The target is a spore coat protein U domain-containing protein from Gammaproteobacteria. Its site is a long groove between a terminal strand and a neighbouring stretch of strand and loop. A 70-residue minibinder lays one strand in this groove, with a helix alongside.

Target sequence: MNKQILKSTLIAAAGLLFANSAMAETATTTFNVTATVLNSCNVTATDLAFGDYDPTAGNVDSTSTITTTCTAGTNYSIALGQGQNTNRQMKHASGPELLDYELYQPDGYTTVWGDVGGATVAQTSTTGVPVNYIVNGRVTGGQYVTAGAYSDEVLVTVTY

Starting binder: RDRDRDRDRDRDRERFRRLLEELERRNRERGGDTTISALLFRVYAGPPDDAAADLTQITVQLRNPAAAAQ

Here is the predicted structure of the unmutated complex.
């Protein structure tokens, strides 16, 4: 008589594999959270100090930095005004004498940075992080003006 | 004295008014409504002075009457 091994596979196949383990049913809903981001620009600048100017020593070059922070995707342009004395001229602290200077775009001393047409700097903010722009300033040599301190104020405009 | 402070404020208001007029003129030349953020910075030669430029930003929306029809 053949040895009948009880196939314990019936017990292991106790297909009591609760593969359909009932997950607790949940009810869900959603609600909208909305906001609108406006185009906006903030601008800062450092003063531009030429230091001492000696008319016999040639040009004096110095820099300042304009920093823009605009919302991502904002198109803007940066214009520099002509100052308070009709054109790029610093005025003597105590008198009427004027000292010529110029301001150039970040490309060095090649392109004047002004307030009309192609003399402005245009950019698109891509990430909304602060962006720095070098203002290249020059006082040309050979200006024999009254000794003393000279200054001007320049308007920065960011149009967007 | 209070008079000195008032004179300084009046001078600053007049300077600010002139800057706004210049901004309005430039906006008219552009021919549209735009938003402008603006500030002044100082350019100087010689020893540093203690009157550093006031870097107060202003933001204005300038309207052009012709652009309002668009």

All structures and outcomes here come from computation, not from experiment. Each mutant is made from the template, the best design so far. Residues belong to the binder unless marked as the target's.

Would E22->S, I36->N and L55->M likely compromise the binder's hold on the target?

Unlikely; the predicted hold stays about the same, and the template stands. S22 removes a negative charge near target D115, while N36 trades packing on target T159 for a hydrogen bond. Position 55 has little contact to lose. These effects may be small or may cancel.

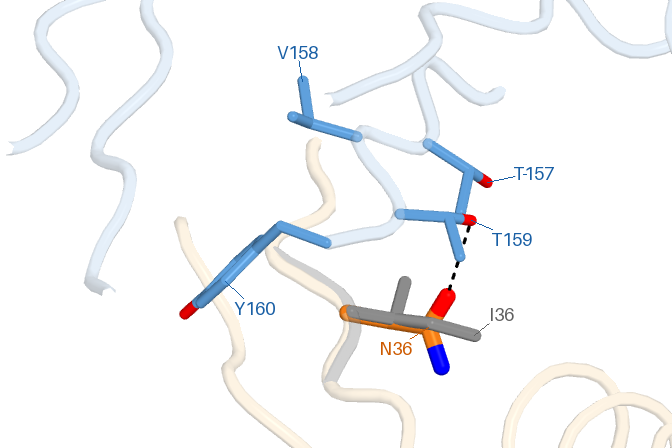
I36->N beside target T157 and T159, with the old side chain gray, the new one orange and target residues blue. Here and below, any dashes link polar atoms that lie close in one sampled model; the text goes by what most predictions agree on, which may be fewer bonds.

Is the mutant with T35->W, F41->H and V43->Y a weaker or stronger partner?

Far weaker, the prediction suggests. In the template, T35 rests against target Y160, F41 against target A45, V154 and V156, and V43 against target F50, M90 and Y101. The mutant cannot be placed reliably, so crowding and added polarity in this hydrophobic groove are only possible causes.

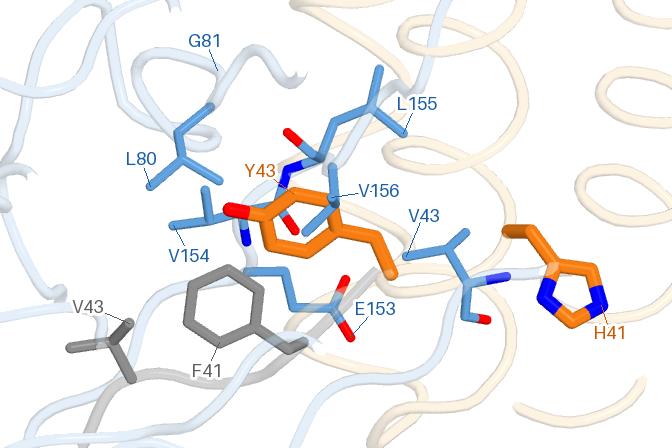
F41->H and V43->Y, overlaid on the template's pose, with target V154 and V156.

How would L19->I, L39->I and Q57->G change engagement with the target?

They strengthen predicted engagement, and this mutant becomes the template. I19 still meets target L155, and I39 keeps its hydrophobic seat against target V43, T44 and V156. G57 gives up a loop hydrogen bond to target N42, while T59 gains one to the backbone of target V43. No substitution can be credited alone.

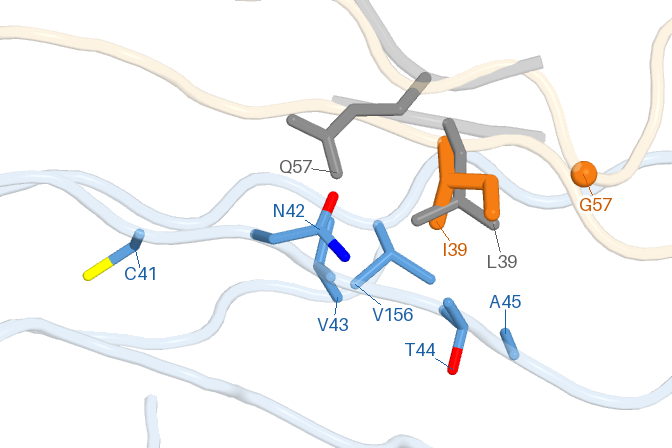
L39->I and Q57->G with target N42, V43 and V156.

Are G32->P and F41->M likely to compromise the hold?

No; it is expected to tighten, and both enter the template. M41 keeps target A45 and V154, leaves target D47, L48 and V156, and reaches target V135, perhaps because it bends where a ring cannot. P32 makes no lasting contact but may stiffen its loop. Elsewhere, E22 gains a hydrogen bond to target Q84.

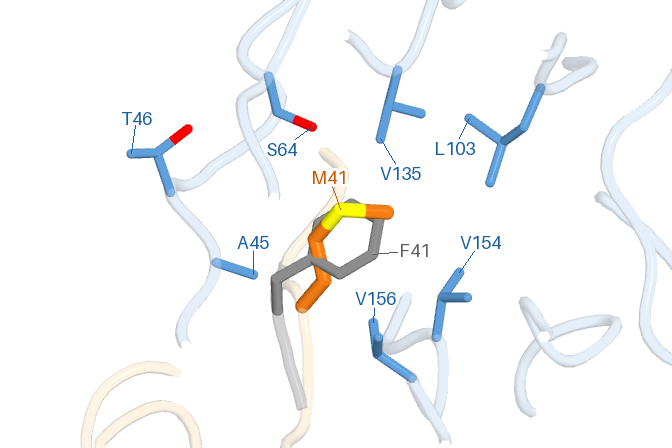
F41->M among target A45, V135 and V154.

Do E22->W and T35->V make a weaker or stronger partner?

Weaker, by prediction. On the helix, W22 lies against target Q84 and L155 but lacks glutamate's hydrogen bond to the former. V35 preserves the packing and backbone pairing with target Y160. The lost bond or the lost threonine hydroxyl could be responsible.

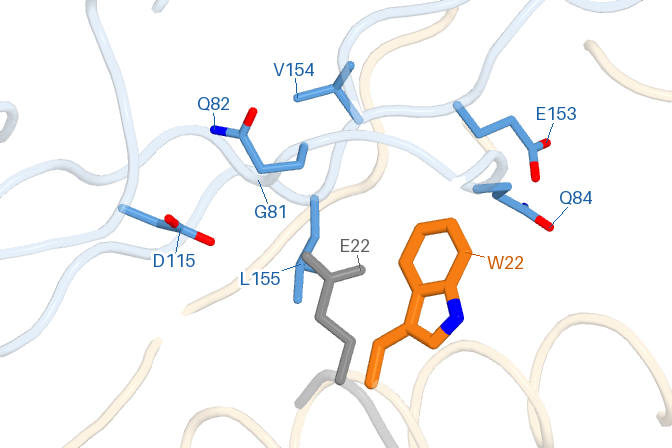
E22->W near target Q84, D115 and L155.

How would I19->Q and M41->Y alter engagement?

They leave modelled engagement essentially unchanged, and neither is kept. Position 19 only grazes the target either way. Y41 loses target V135 but meets target D47 and V156, much as phenylalanine does. Several helix contacts also rearrange, so gains and losses may balance.

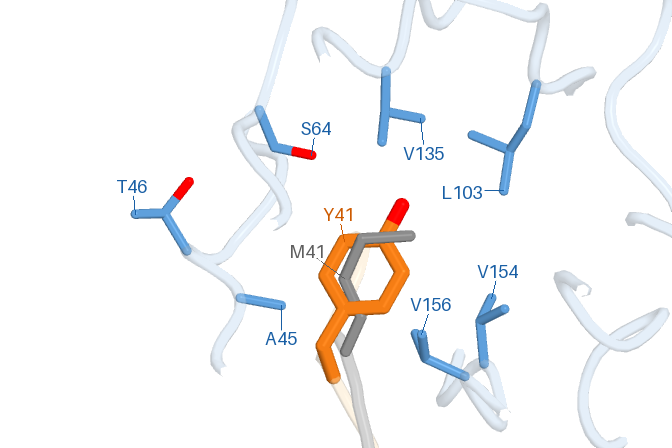
M41->Y among target A45, V135 and V156.

Would E22->V, R26->L and I36->V likely loosen the hold?

Yes, the predicted loss is large, and no dependable bound arrangement emerges. In the template, E22 hydrogen-bonds to target Q84, and R26 to target T157 and the backbone of target D115. Hydrocarbon side chains cannot make these bonds, which may unseat the helix. V36 also shortens a side chain resting on target T157.

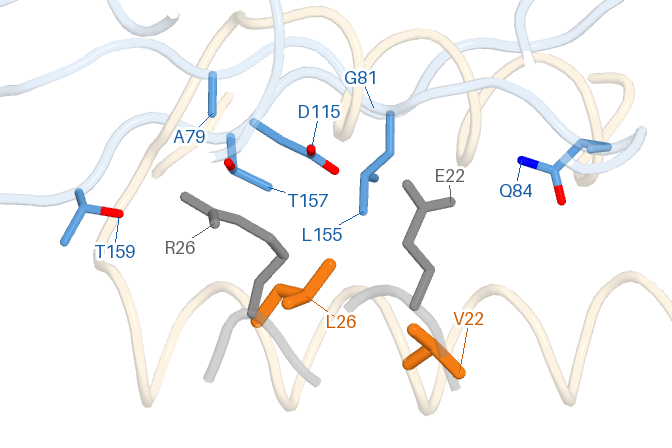
E22->V and R26->L, overlaid on the template's pose, with target Q84, D115 and T157.

Is the binder a weaker or stronger partner with L23->V, M41->L and A67->V?

Weaker, it appears from the computation. The shorter V23 no longer reaches target L155, and the branched L41 exchanges target V135 for target D47 and V156. Position 67 is peripheral. Lost hydrophobic reach is a plausible cause, though the bond from E22 to target Q84 also disappears.

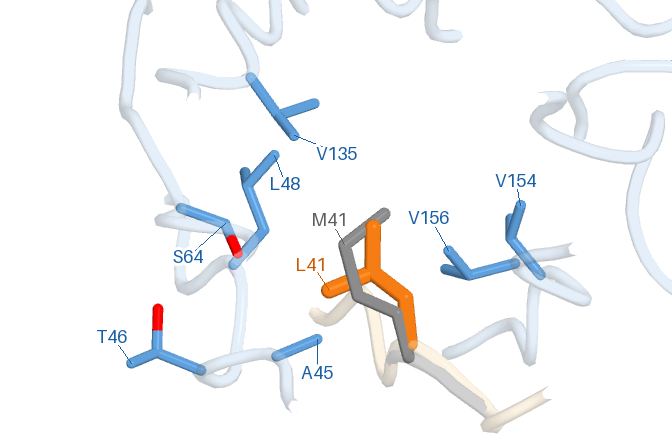
M41->L with target V135, V154 and V156.

What would R30->K, L40->V and Y44->F do to engagement?

Computed engagement stays about level, so the template remains. K30 settles against target T159, while V40 loses target L155. F44 retains tyrosine's contacts with target D47, A49 and S151, suggesting that the hydroxyl is dispensable here.

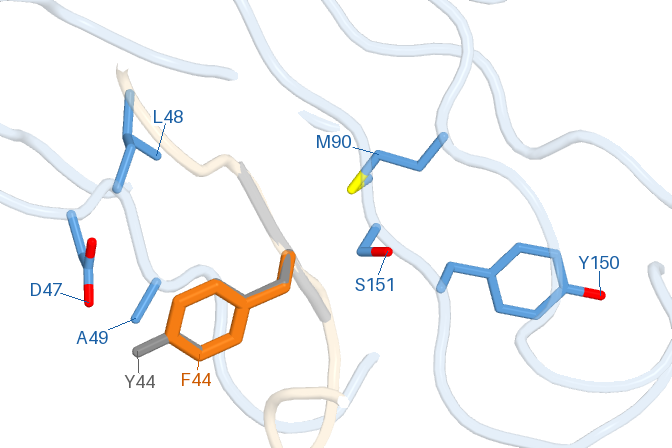
Y44->F beside target D47, A49 and S151.

Would E22->K, R42->F and A67->I likely compromise the hold?

Yes, severely, according to the prediction. F42 keeps the backbone pairing with target L48 but cannot form arginine's salt bridge to target D47. K22 loses the hydrogen bond to target Q84 and the contact with target L155, and I67 stays clear of the interface. New ring contacts with target S151 and E153 apparently fail to compensate.

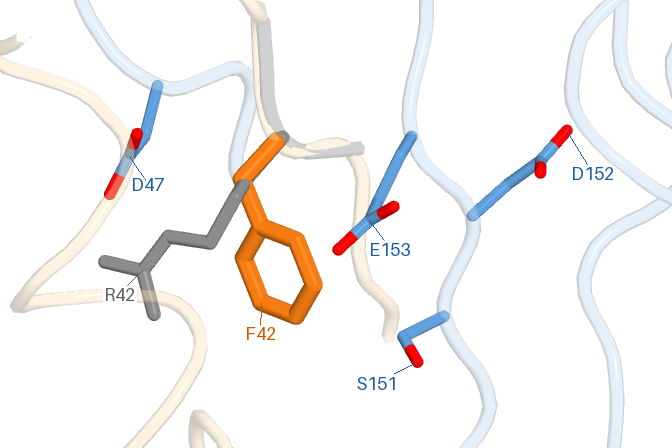
R42->F near target D47, S151 and E153.

Do R15->H, A38->I and V43->S yield a weaker or stronger partner?

Much weaker, as modelled. H15 forfeits the salt bridge to target E153. S43 remains beside target Y101 but loses target F50 and M90, putting a small polar group in a hydrophobic pocket. Either loss could outweigh the contact I38 adds with target L155.

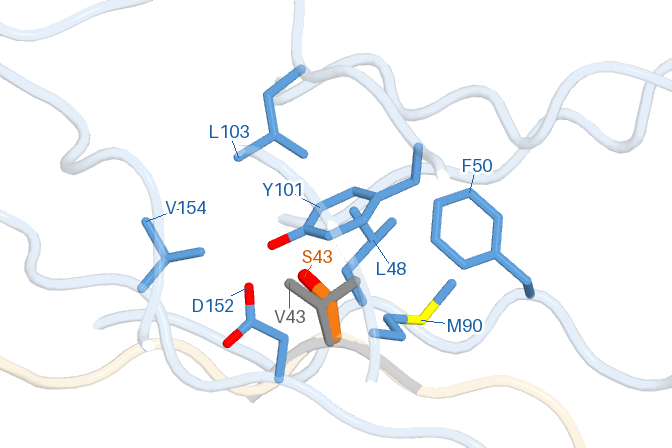
V43->S among target F50, M90 and Y101.

How would R26->P, R42->P and A45->G change engagement?

They weaken predicted engagement. P26 loses arginine's bonds to target D115 and T157 and may distort the helix. P42 gives up the salt bridge to target D47, and G45 lacks the methyl group that meets target M90. Both strand positions keep backbone pairing, which points toward side-chain losses.

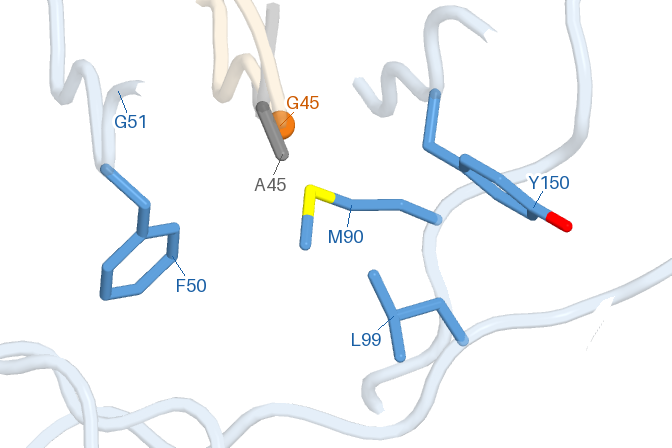
A45->G beside target M90 and Y150.

Are T35->K, I36->V and Y44->M likely to loosen the hold?

Yes, it is expected to loosen greatly. The direct contacts do not explain this: all three positions keep their partners, and K35 adds a bond to the backbone of target N39. Indirect losses may matter, including the hydrogen bond from S37 to target Y160 and the contact of L23 with target L155.

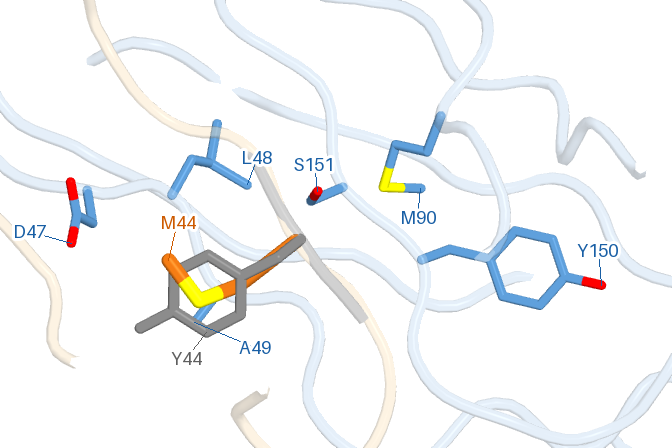
Y44->M beside target D47, A49 and S151.

Is the mutant with R26->F, V43->M and G46->Y a weaker or stronger partner?

Far weaker by computation, with a placement too uncertain to interpret. F26 cannot reproduce arginine's hydrogen bonds, and M43 may overfill valine's pocket. G46 pairs with the backbone of target G51, possibly in a conformation that suits tyrosine poorly.

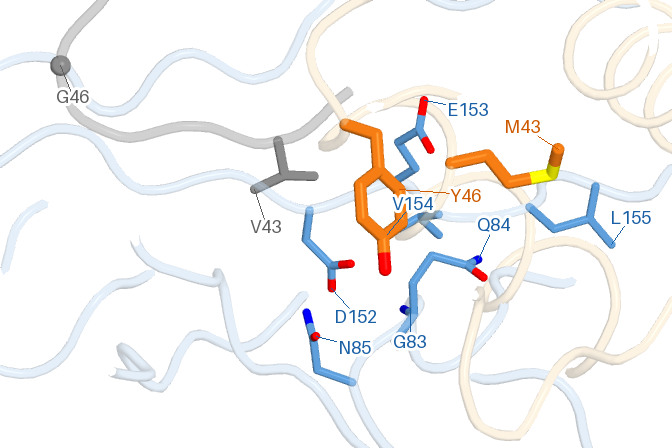
V43->M and G46->Y, overlaid on the template's pose, with target Q84, D152 and E153.

How would R30->N, I36->V and S37->T affect engagement?

They greatly strengthen predicted engagement, and all three join the template. The contacts hardly show why. N30 still only brushes target T159, V36 still meets target T157, and T37 keeps serine's hydrogen bonds to target C41, V158 and Y160. Threonine's preference for strands may steady this network, but its effect is not isolated.

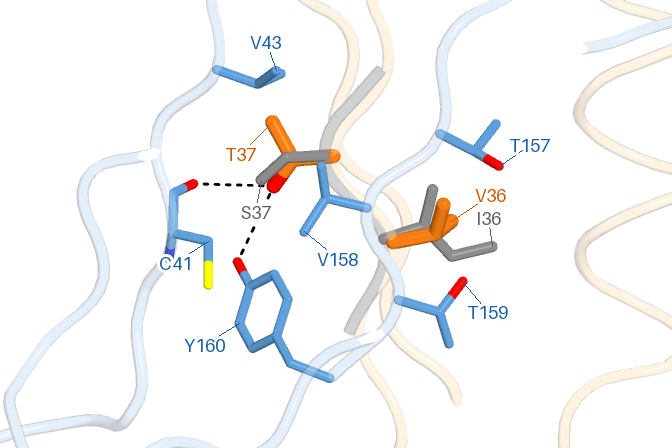
S37->T and I36->V with target C41, T157, V158 and Y160.

Would I19->R, N30->R and T37->I likely compromise the hold?

Yes, the modelled hold weakens sharply. I37 packs broadly but has no hydroxyl for bonding to target Y160 or the backbone of target C41. R19 gains a bond to the backbone of target G83, and position 30 remains marginal. The missing hydroxyl is a reasonable suspect, although E22 and V36 also lose packing.

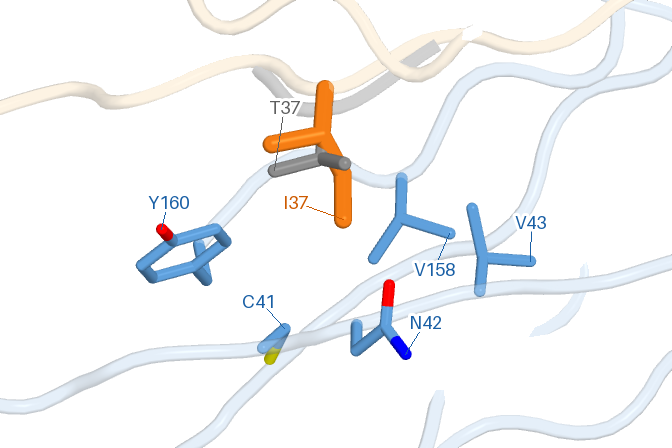
T37->I among target C41, V158 and Y160.

Do N30->G and Y44->I make a weaker or stronger partner?

Much weaker, the prediction indicates. G30 sheds only a faint contact with target T159. I44 keeps its backbone bonds but loses tyrosine's hydrogen bond to target D47 and its packing across target D47, A49 and S151. A flat ring probably covers this surface better than a compact, branched side chain.

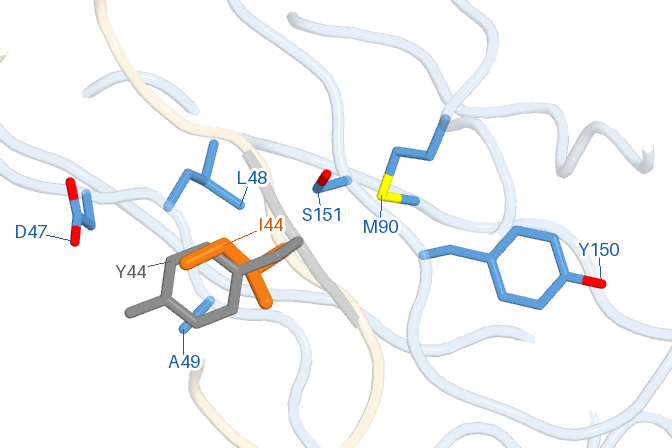
Y44->I beside target D47, A49 and S151.

The best design overall carries L19->I, R30->N, G32->P, I36->V, S37->T, L39->I, F41->M and Q57->G, and is predicted to bind far better than the start.

Final binder: RDRDRDRDRDRDRERFRRILEELERRNRENGPDTTVTAILMRVYAGPPDDAAADLTGITVQLRNPAAAAQ

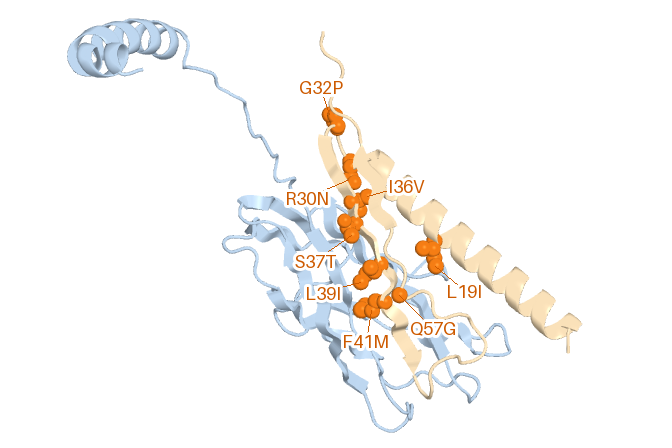
The final complex, with the target pale blue, the binder pale orange and side chains that differ from the start as orange spheres.

What does this target want from a binder?

The predictions favor a strand, spanning roughly positions 35 to 45, that pairs its backbone with both sides of the groove. Facing inward, they favor a hydroxyl-bearing threonine at 37, followed by hydrophobic side chains: isoleucine at 39, flexible methionine at 41 (where tyrosine seems tolerated), compact valine at 43 and alanine at 45. They also favor threonine at 35, arginine at 42 beside target D47, and an aromatic ring at 44.

On the helix, the favored designs keep the polar bonds of R15, E22 and R26, and leucine's reach from 23 to target L155. The predictions argue against removing the hydroxyl at 37, enlarging 43 or making it polar, dropping the ring at 44, or replacing arginine with a nonpolar residue at 26 or 42. Because every mutant combines substitutions, each of these preferences remains an inference.